The target was a bacterial 4Fe-4S ferredoxin.

Target sequence: MDTKVTKRLVLSFPPYVVDKPVIYKLAKEFNLEFNIIKAKVSPKKEGVLIMELSGDPKDFEKGIEYLTASGVNVKPFSKQISLHKDKCVDCGLCIPYCPTGALFEDKETKEVIFQCDKCVACEACVKVCPYGAMEVEW

Starting binder: GKNELLFLEEIDKPDYKVRNVIYRDSNGYIHLNQIIALKGKPTFILEIEVKEESELNIIEKFLENIVAMLQSKLEQRLVRSGYRQLAKIVRQ

Predicted starting complex, target first:
């Protein structure tokens, strides 16, 4: 059965713990494919890496265990960025700033829709929304 | 407090696009925002913040982990090029 798992993840690294073999081993020893979407580097804050990770479910589970055992916090991307409909007034101001079309207007309802799987975490929408309806937590 | 633009580079070619922005914020931190879009691949975004030269060592260590995960030699070169420009400005 061809059941590859693909998940978009937010990885948080301690600010003074960086080891090339840890990241390299994830790619080499766990039969996982990855695509980096965003990296945020700061000497005083945790480093952040947002990536897609794909592989056989067993390999995926082992890779996540390896990351957490290495001190990396792993969170699902979809839980770290959201459009808060209670704050959103469907004005559409964010839509032209979204480079991937993750934010768009529903043609029937005229509501702003956020499609998380298209998001590249550029955060332009967070900065442009006067109502704070787009929130990120990484 | 207003951000001060220190460096801007835009490359727009048929097979890739890059935007490098380096600026100083009101707290004195220097930031690199780099956006790399290769043909056929999702956009990659790199953000680095740094206040002083003594912090460059730890940033370099983490950055090399990121570079090791990039599969394109072109992406690796572009990331390193942007970092070299940031480091040059910080050392001034």
């Amino acid at each position: 059965m061809d059941t590859k798992v693909t998940k978009r993840l937010v990885l948080s690294f301690p600010p003074y713990v960086v080891d090339k073999p840890v990241i390299y081993k994830l790619a080499k020893e766990f039969n996982l494919e990855f695509n980096i979407i965003k990296a945020k580097v700061s000497p005083k804050k945790e480093g952040v890496l947002i990536m897609e990770l794909s592989g056989d479910p067993k390999d995926f589970e082992k890779g996540i265990e390896y990351l957490t055992a290495s001190g990396v916090n792993v969170k699902p991307f979809s839980k770290q960025i959201s459009l808060h409909k209670d704050k959103c007034v469907d004005c559409g101001l964010c839509i032209p700033y979204c480079p991937t079309g993750a934010l768009f207007e529903d043609k029937e309802t005229k509501e702003v829709i956020f499609q998380c799987d298209k998001c590249v975490a550029c955060e332009a929408c967070v900065k442009v929304c006067p109502y704070g309806a787009m929130e990120v937590e990484w | 407090g207003k951000n001060e633009l220190l460096f801007l580079e835009e490359i727009d070619k048929p097979d890739y696009k890059v935007r490098n922005v380096i600026y100083r914020d009101s707290n004195g931190y220097i930031h690199l925002n780099q956006i790399i879009a290769l043909k056929g691949k999702p956009t990659f975004i790199l953000e680095i913040e740094v206040k002083e030269e003594s912090e460059l060592n730890i940033i370099e260590k983490f950055l090399e982990n990121i570079v090791a995960m990039l599969q394109s030699k072109l992406e690796q070169r572009l990331v390193r090029s942007g970092y070299r420009q940031l480091a040059k400005i910080v050392r001034q």

All structures and binding effects described here were predicted by computation, not measured.

## Mutant 1

F44H/E47R/I58H, placed in the starting binder, shifted predicted binding very unfavorably. On the binder's pairing strand, R47 exchanged a salt bridge to target K38 for one to target E123, leaving like charges close together. H44 lost the phenylalanine's packing against target K38 and A39. Either change could have outweighed the contact that H58, in the first helix, made with target V18.

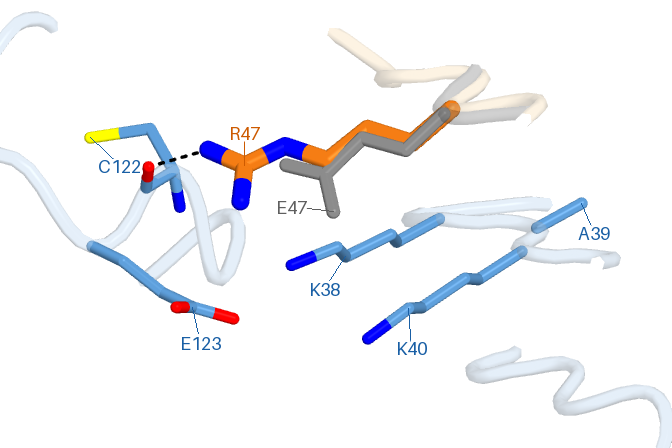
E47R near target K38, K40 and E123, with the old side chain gray, the new one orange and target residues blue. Dashes in these pictures mark polar contacts in a single prediction; the text counts only contacts that most of the models share.

## Mutant 2

With F44W/E47D, the binder was predicted to bind more loosely than the starting design. D47 kept the salt bridge to target K38, but neither it nor W44 packed against that lysine, suggesting that charge pairing was only part of what K38 offered.

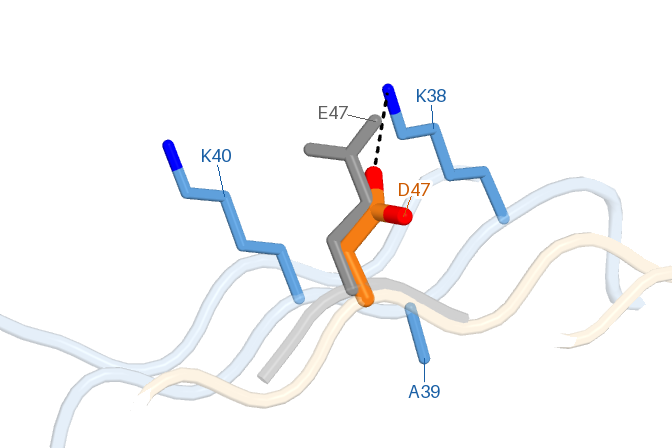
E47D beside target K38, A39 and K40.

## Mutant 3

E49Y/E55V was expected to make the starting design bind worse. Strand residue Y49 packed against target K40, S42 and P43 but gave up the salt bridge to K45. In the helix, V55 touched target K45 instead of P43, and binder I59 also lost P43.

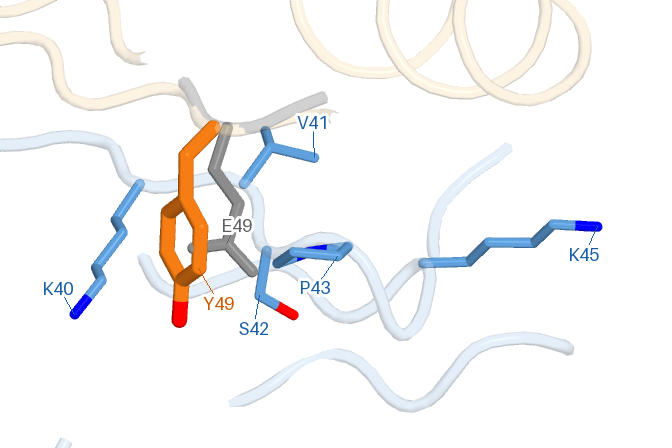
E49Y among target K40, S42, P43 and K45.

## Mutant 4

F44D/E64A/Q71R shifted computed binding sharply for the worse, and no reliable complex emerged. Binder F44 had rested on target I36, K38 and A39, whereas E64 and Q71 had made little contact. Putting a carboxylate on that largely nonpolar patch was therefore a plausible cause.

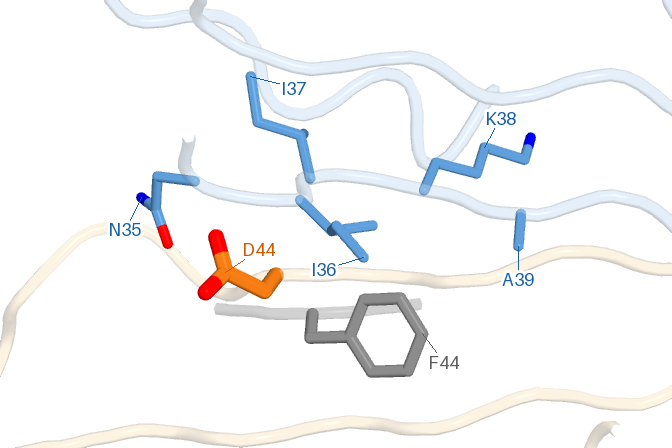
F44D laid onto the earlier pose, near target I36, K38 and A39.

## Mutant 5

The strand replacements I45N/L46Y/E49D gave much looser predicted binding. Backbone pairing survived, and Y46 still touched target A39. However, polar N45 lost target C122, and the shorter D49 lost the salt bridge to target K45. Strand pairing apparently needed side-chain support.

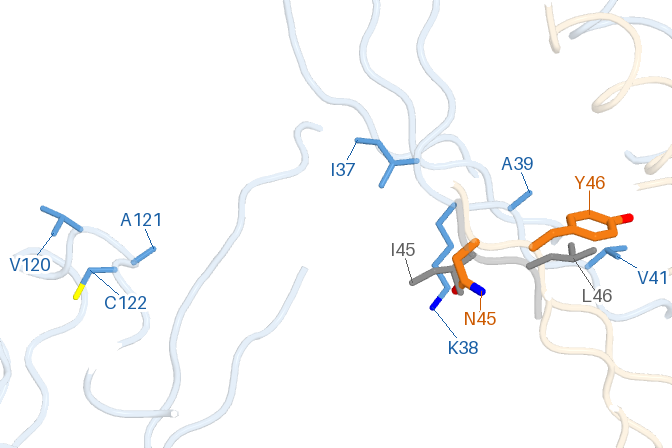
I45N and L46Y near target K38, A39 and C122.

## Mutant 6

With E55L/I58R/E64Q in its first helix, the binder was modelled to bind worse. L55 retained target P43 and added K44, R58 hydrogen-bonded to the P43 backbone, and position 64 still had no steady partner. These contacts did not explain the decline.

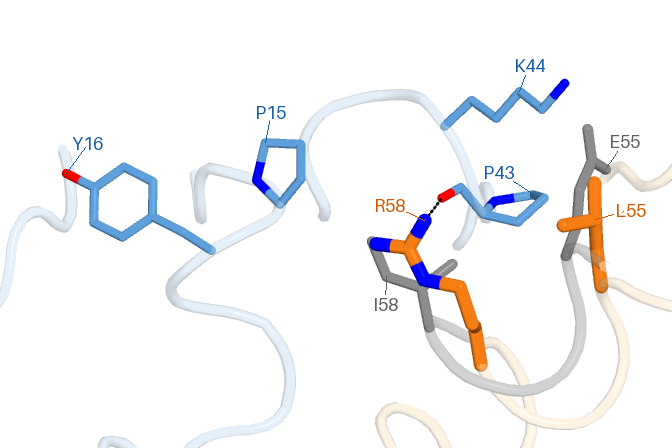
E55L and I58R near target P43 and K44.

## Mutant 7

I45V/M69E left predicted binding about where it was, and the starting design was retained. The smaller V45 lost target C122, while loop residue E69 kept target I23 and F34 but lost I36. New packing of binder I66 against target I36 and L49 may have compensated.

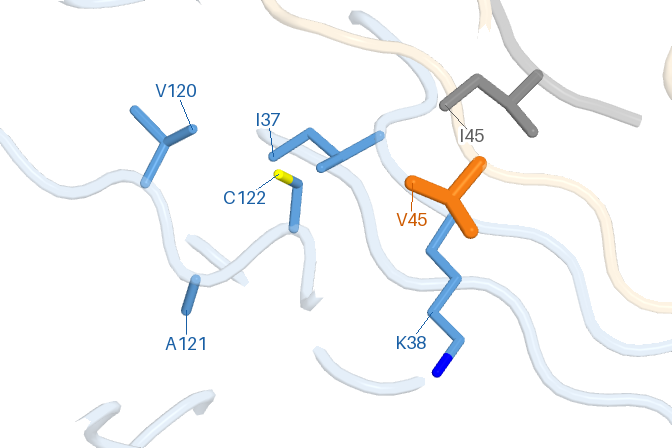
I45V near target I37, K38 and C122.

## Mutant 8

M69P/Y83F/R84L was predicted to tighten binding, and all three were carried forward in the best design so far. P69 lay against target I23 and Y24, whereas methionine had touched I23, F34 and I36. Binder K61 gained a salt bridge to target D19, and binder N65 moved its hydrogen bond from the target backbone at K20 to V18. Proline may have stiffened the loop and adjusted the preceding helix, although its effect was not separated from those of F83 and L84, both outside the interface.

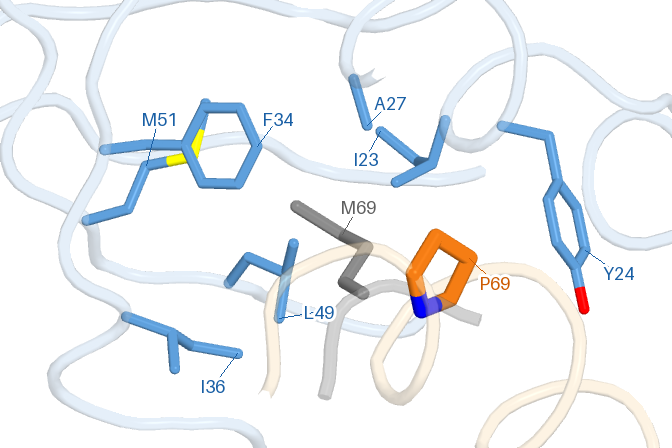
M69P among target I23, Y24, F34 and I36.

## Mutant 9

P69A/L70I was expected to bind worse than the best design so far. A69 touched target F34 instead of I23 and Y24. I70 only grazed target I36, where leucine had packed against I23, F34 and I36. The loop seemed to need shape as well as hydrophobicity.

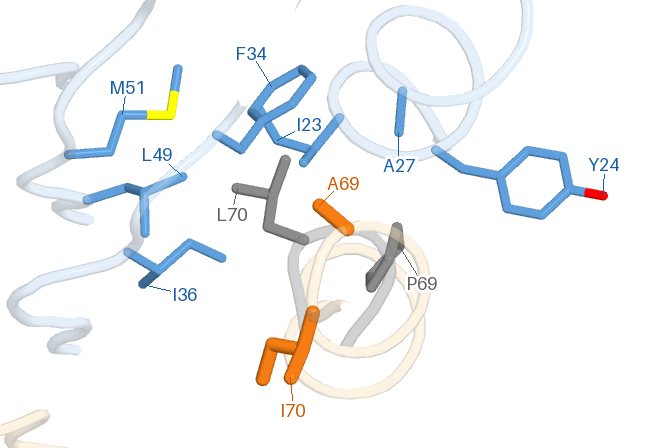
P69A and L70I facing target I23, Y24, F34 and I36.

## Mutant 10

E4I/T43I shifted computed binding favorably, and both replacements joined the best design so far. I4, in the first strand, made no steady target contact, and I43, on the pairing strand, merely brushed target I36 and I37. Neighboring P42 moved from target N35 to P99. The contacts explained little, though isoleucine's preference for strands may have steadied the binder.

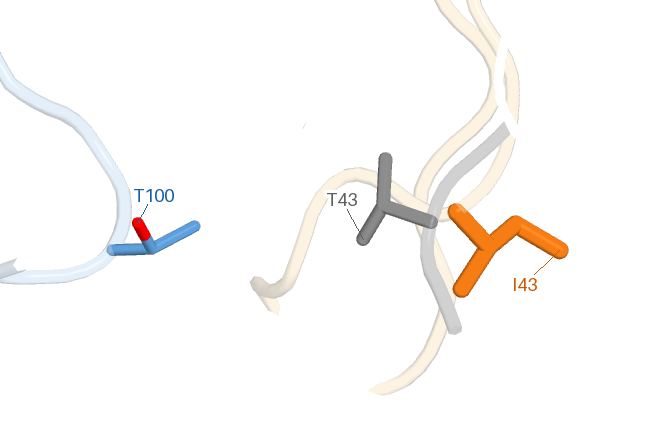
T43I near target T100.

## Mutant 11

I58L/E64H/N65R was predicted to bind about as tightly as the best design so far and was not kept. L58 lost packing with target P43, and H64 lost a backbone hydrogen bond to target Y24. R65 traded its bond to target V18 for a hydrogen bond and salt bridge to D19, perhaps offsetting those losses.

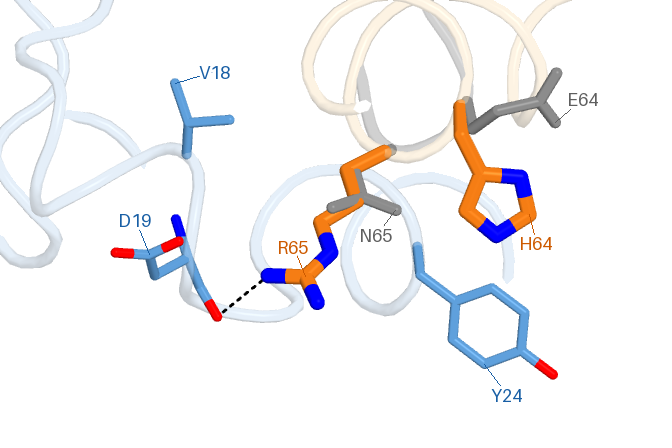
N65R and E64H near target V18, D19 and Y24.

## Mutant 12

With I45Q/K61N/N65S, the binder was modelled to bind worse. Q45 traded packing on target V120 for a hydrogen bond to its backbone. Neutral N61 lost the salt bridge to target D19, and short S65 lost the bond to target V18, probably loosening the helix's attachment.

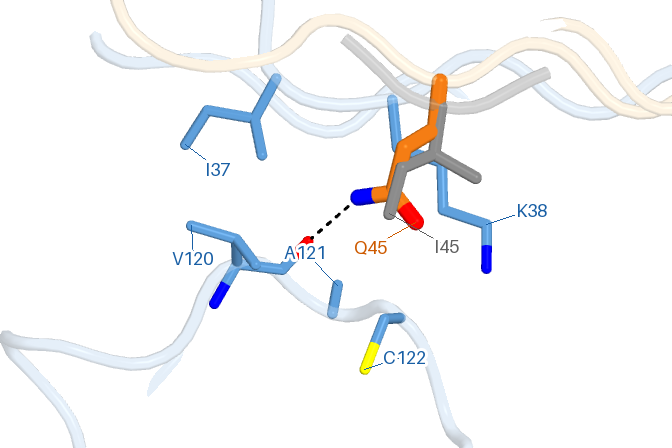
I45Q near target K38, V120 and C122.

## Mutant 13

F44L/I45M caused a large unfavorable shift in predicted binding. M45 added target A121, but L44 touched only I36 of the target's I36–A39 stretch, which phenylalanine had covered. Binder K61 also lost its salt bridge to target D19. Leucine seemed a poor substitute for the flat ring, though it was not tested alone.

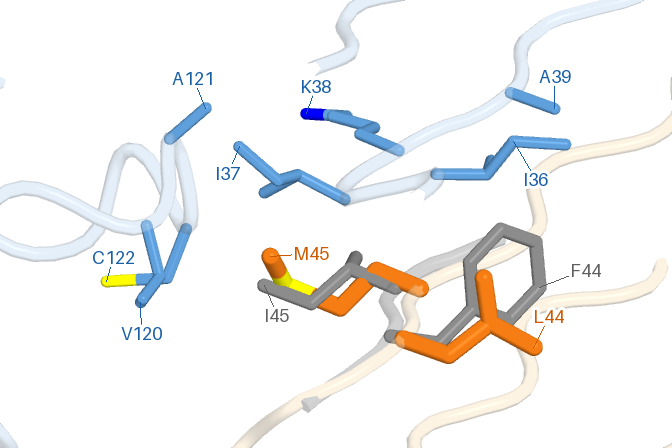
I45M and F44L near target I36–A39 and V120–C122.

## Mutant 14

I58F/I59K/K61F was computed to bind far more loosely, with no dependable placement on the target. The two helix isoleucines had packed against target P43, and I59 also against target V41. Added bulk and charge there, along with removal of the lysine paired with target D19, may have disrupted the fit.

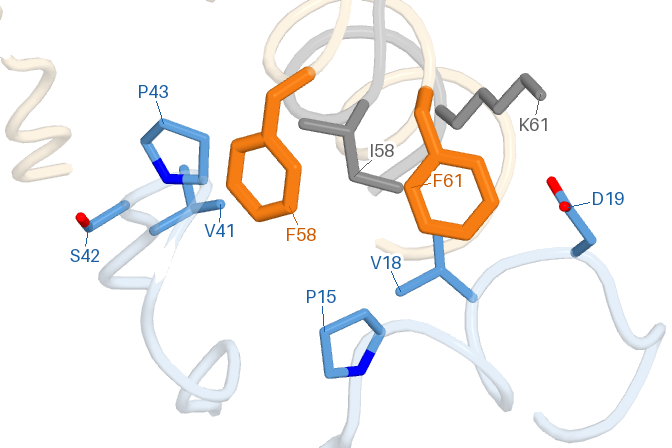
I58F and K61F laid onto the earlier pose, near target D19, V41 and P43.

## Mutant 15

With V21I/L74E/S81K, the binder was expected to bind about equally well, and the replacements were not retained. These second-strand and second-helix positions had no steady target contact before or after, which probably explained the tolerance.

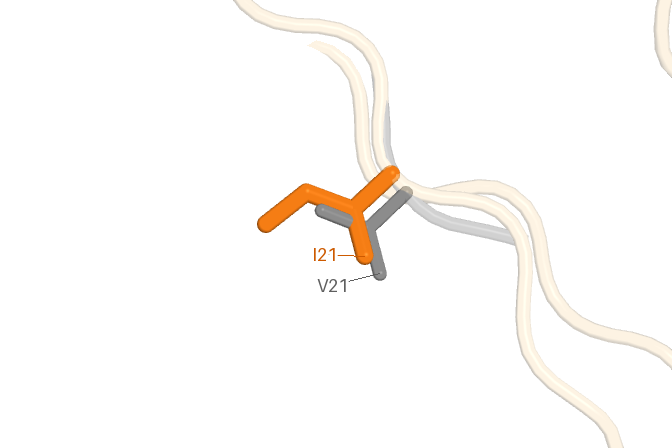
V21I, with no target residue close enough to be drawn.

## Mutant 16

E47D/P69G shifted predicted binding very unfavorably. D47 again kept its salt bridge to target K38 but lost the packing. G69 only skimmed the target, and binder K61 and N65 lost their bonds to target D19 and V18. Flexible glycine may have undone a loop shape that proline supported.

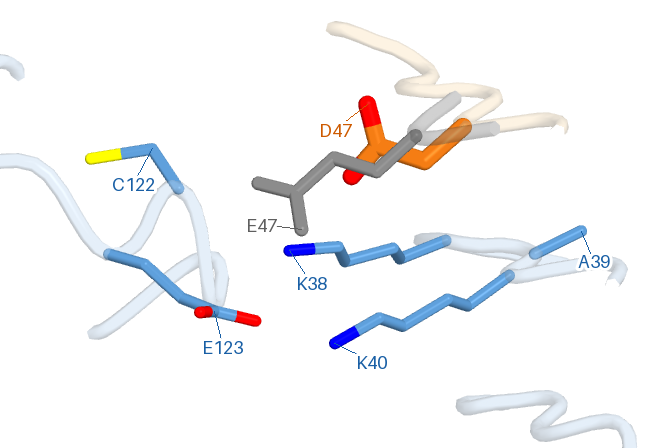
E47D near target K38, K40 and E123.

## Mutant 17

E49W/P69F gave far looser modelled binding and no trustworthy complex. Binder E49 had hydrogen-bonded to target S42, and P69 had rested against target I23 and Y24. Large aromatic rings may have fitted poorly at either site.

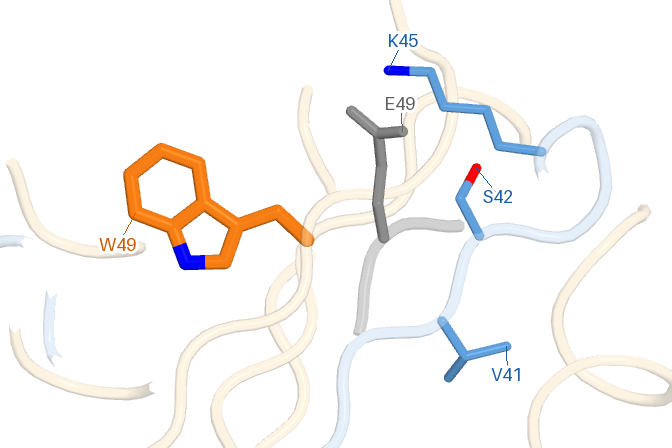
E49W laid onto the earlier pose, near target V41, S42 and K45.

## What the predictions favored

The best design overall was mutant 10, which carried E4I/T43I/M69P/Y83F/R84L and was predicted to bind far better than the starting binder.

Final sequence: GKNILLFLEEIDKPDYKVRNVIYRDSNGYIHLNQIIALKGKPIFILEIEVKEESELNIIEKFLENIVAPLQSKLEQRLVRSGFLQLAKIVRQ

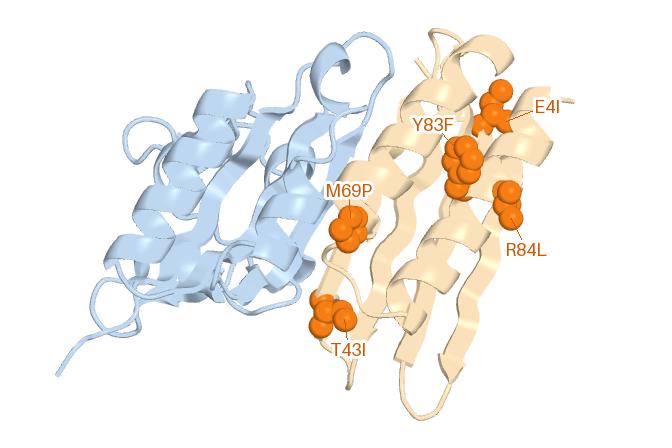
The final complex, with the target pale blue, the binder pale orange and side chains that differ from the start as orange spheres.

The predictions favored a binder strand paired through its backbone with target I37, A39 and V41. Its preferred side chains were phenylalanine at 44, a branched nonpolar residue at 45, and glutamates at 47 and 49, facing target K38 and S42. Beside it, the helix laid hydrophobic I59, F62 and I66 over target F13, V18, I23, V41 and P43, and offered a positive charge to target D19. In the binder's loop, compact P69 and leucine at 70 covered target I23, Y24, F34 and I36.

Designs fared worse when they replaced F44, shortened either strand glutamate, put charge at 59, removed the lysine at 61, or exchanged P69 for alanine, glycine or phenylalanine. Because every mutant combined replacements, these preferences at single positions remained inferences.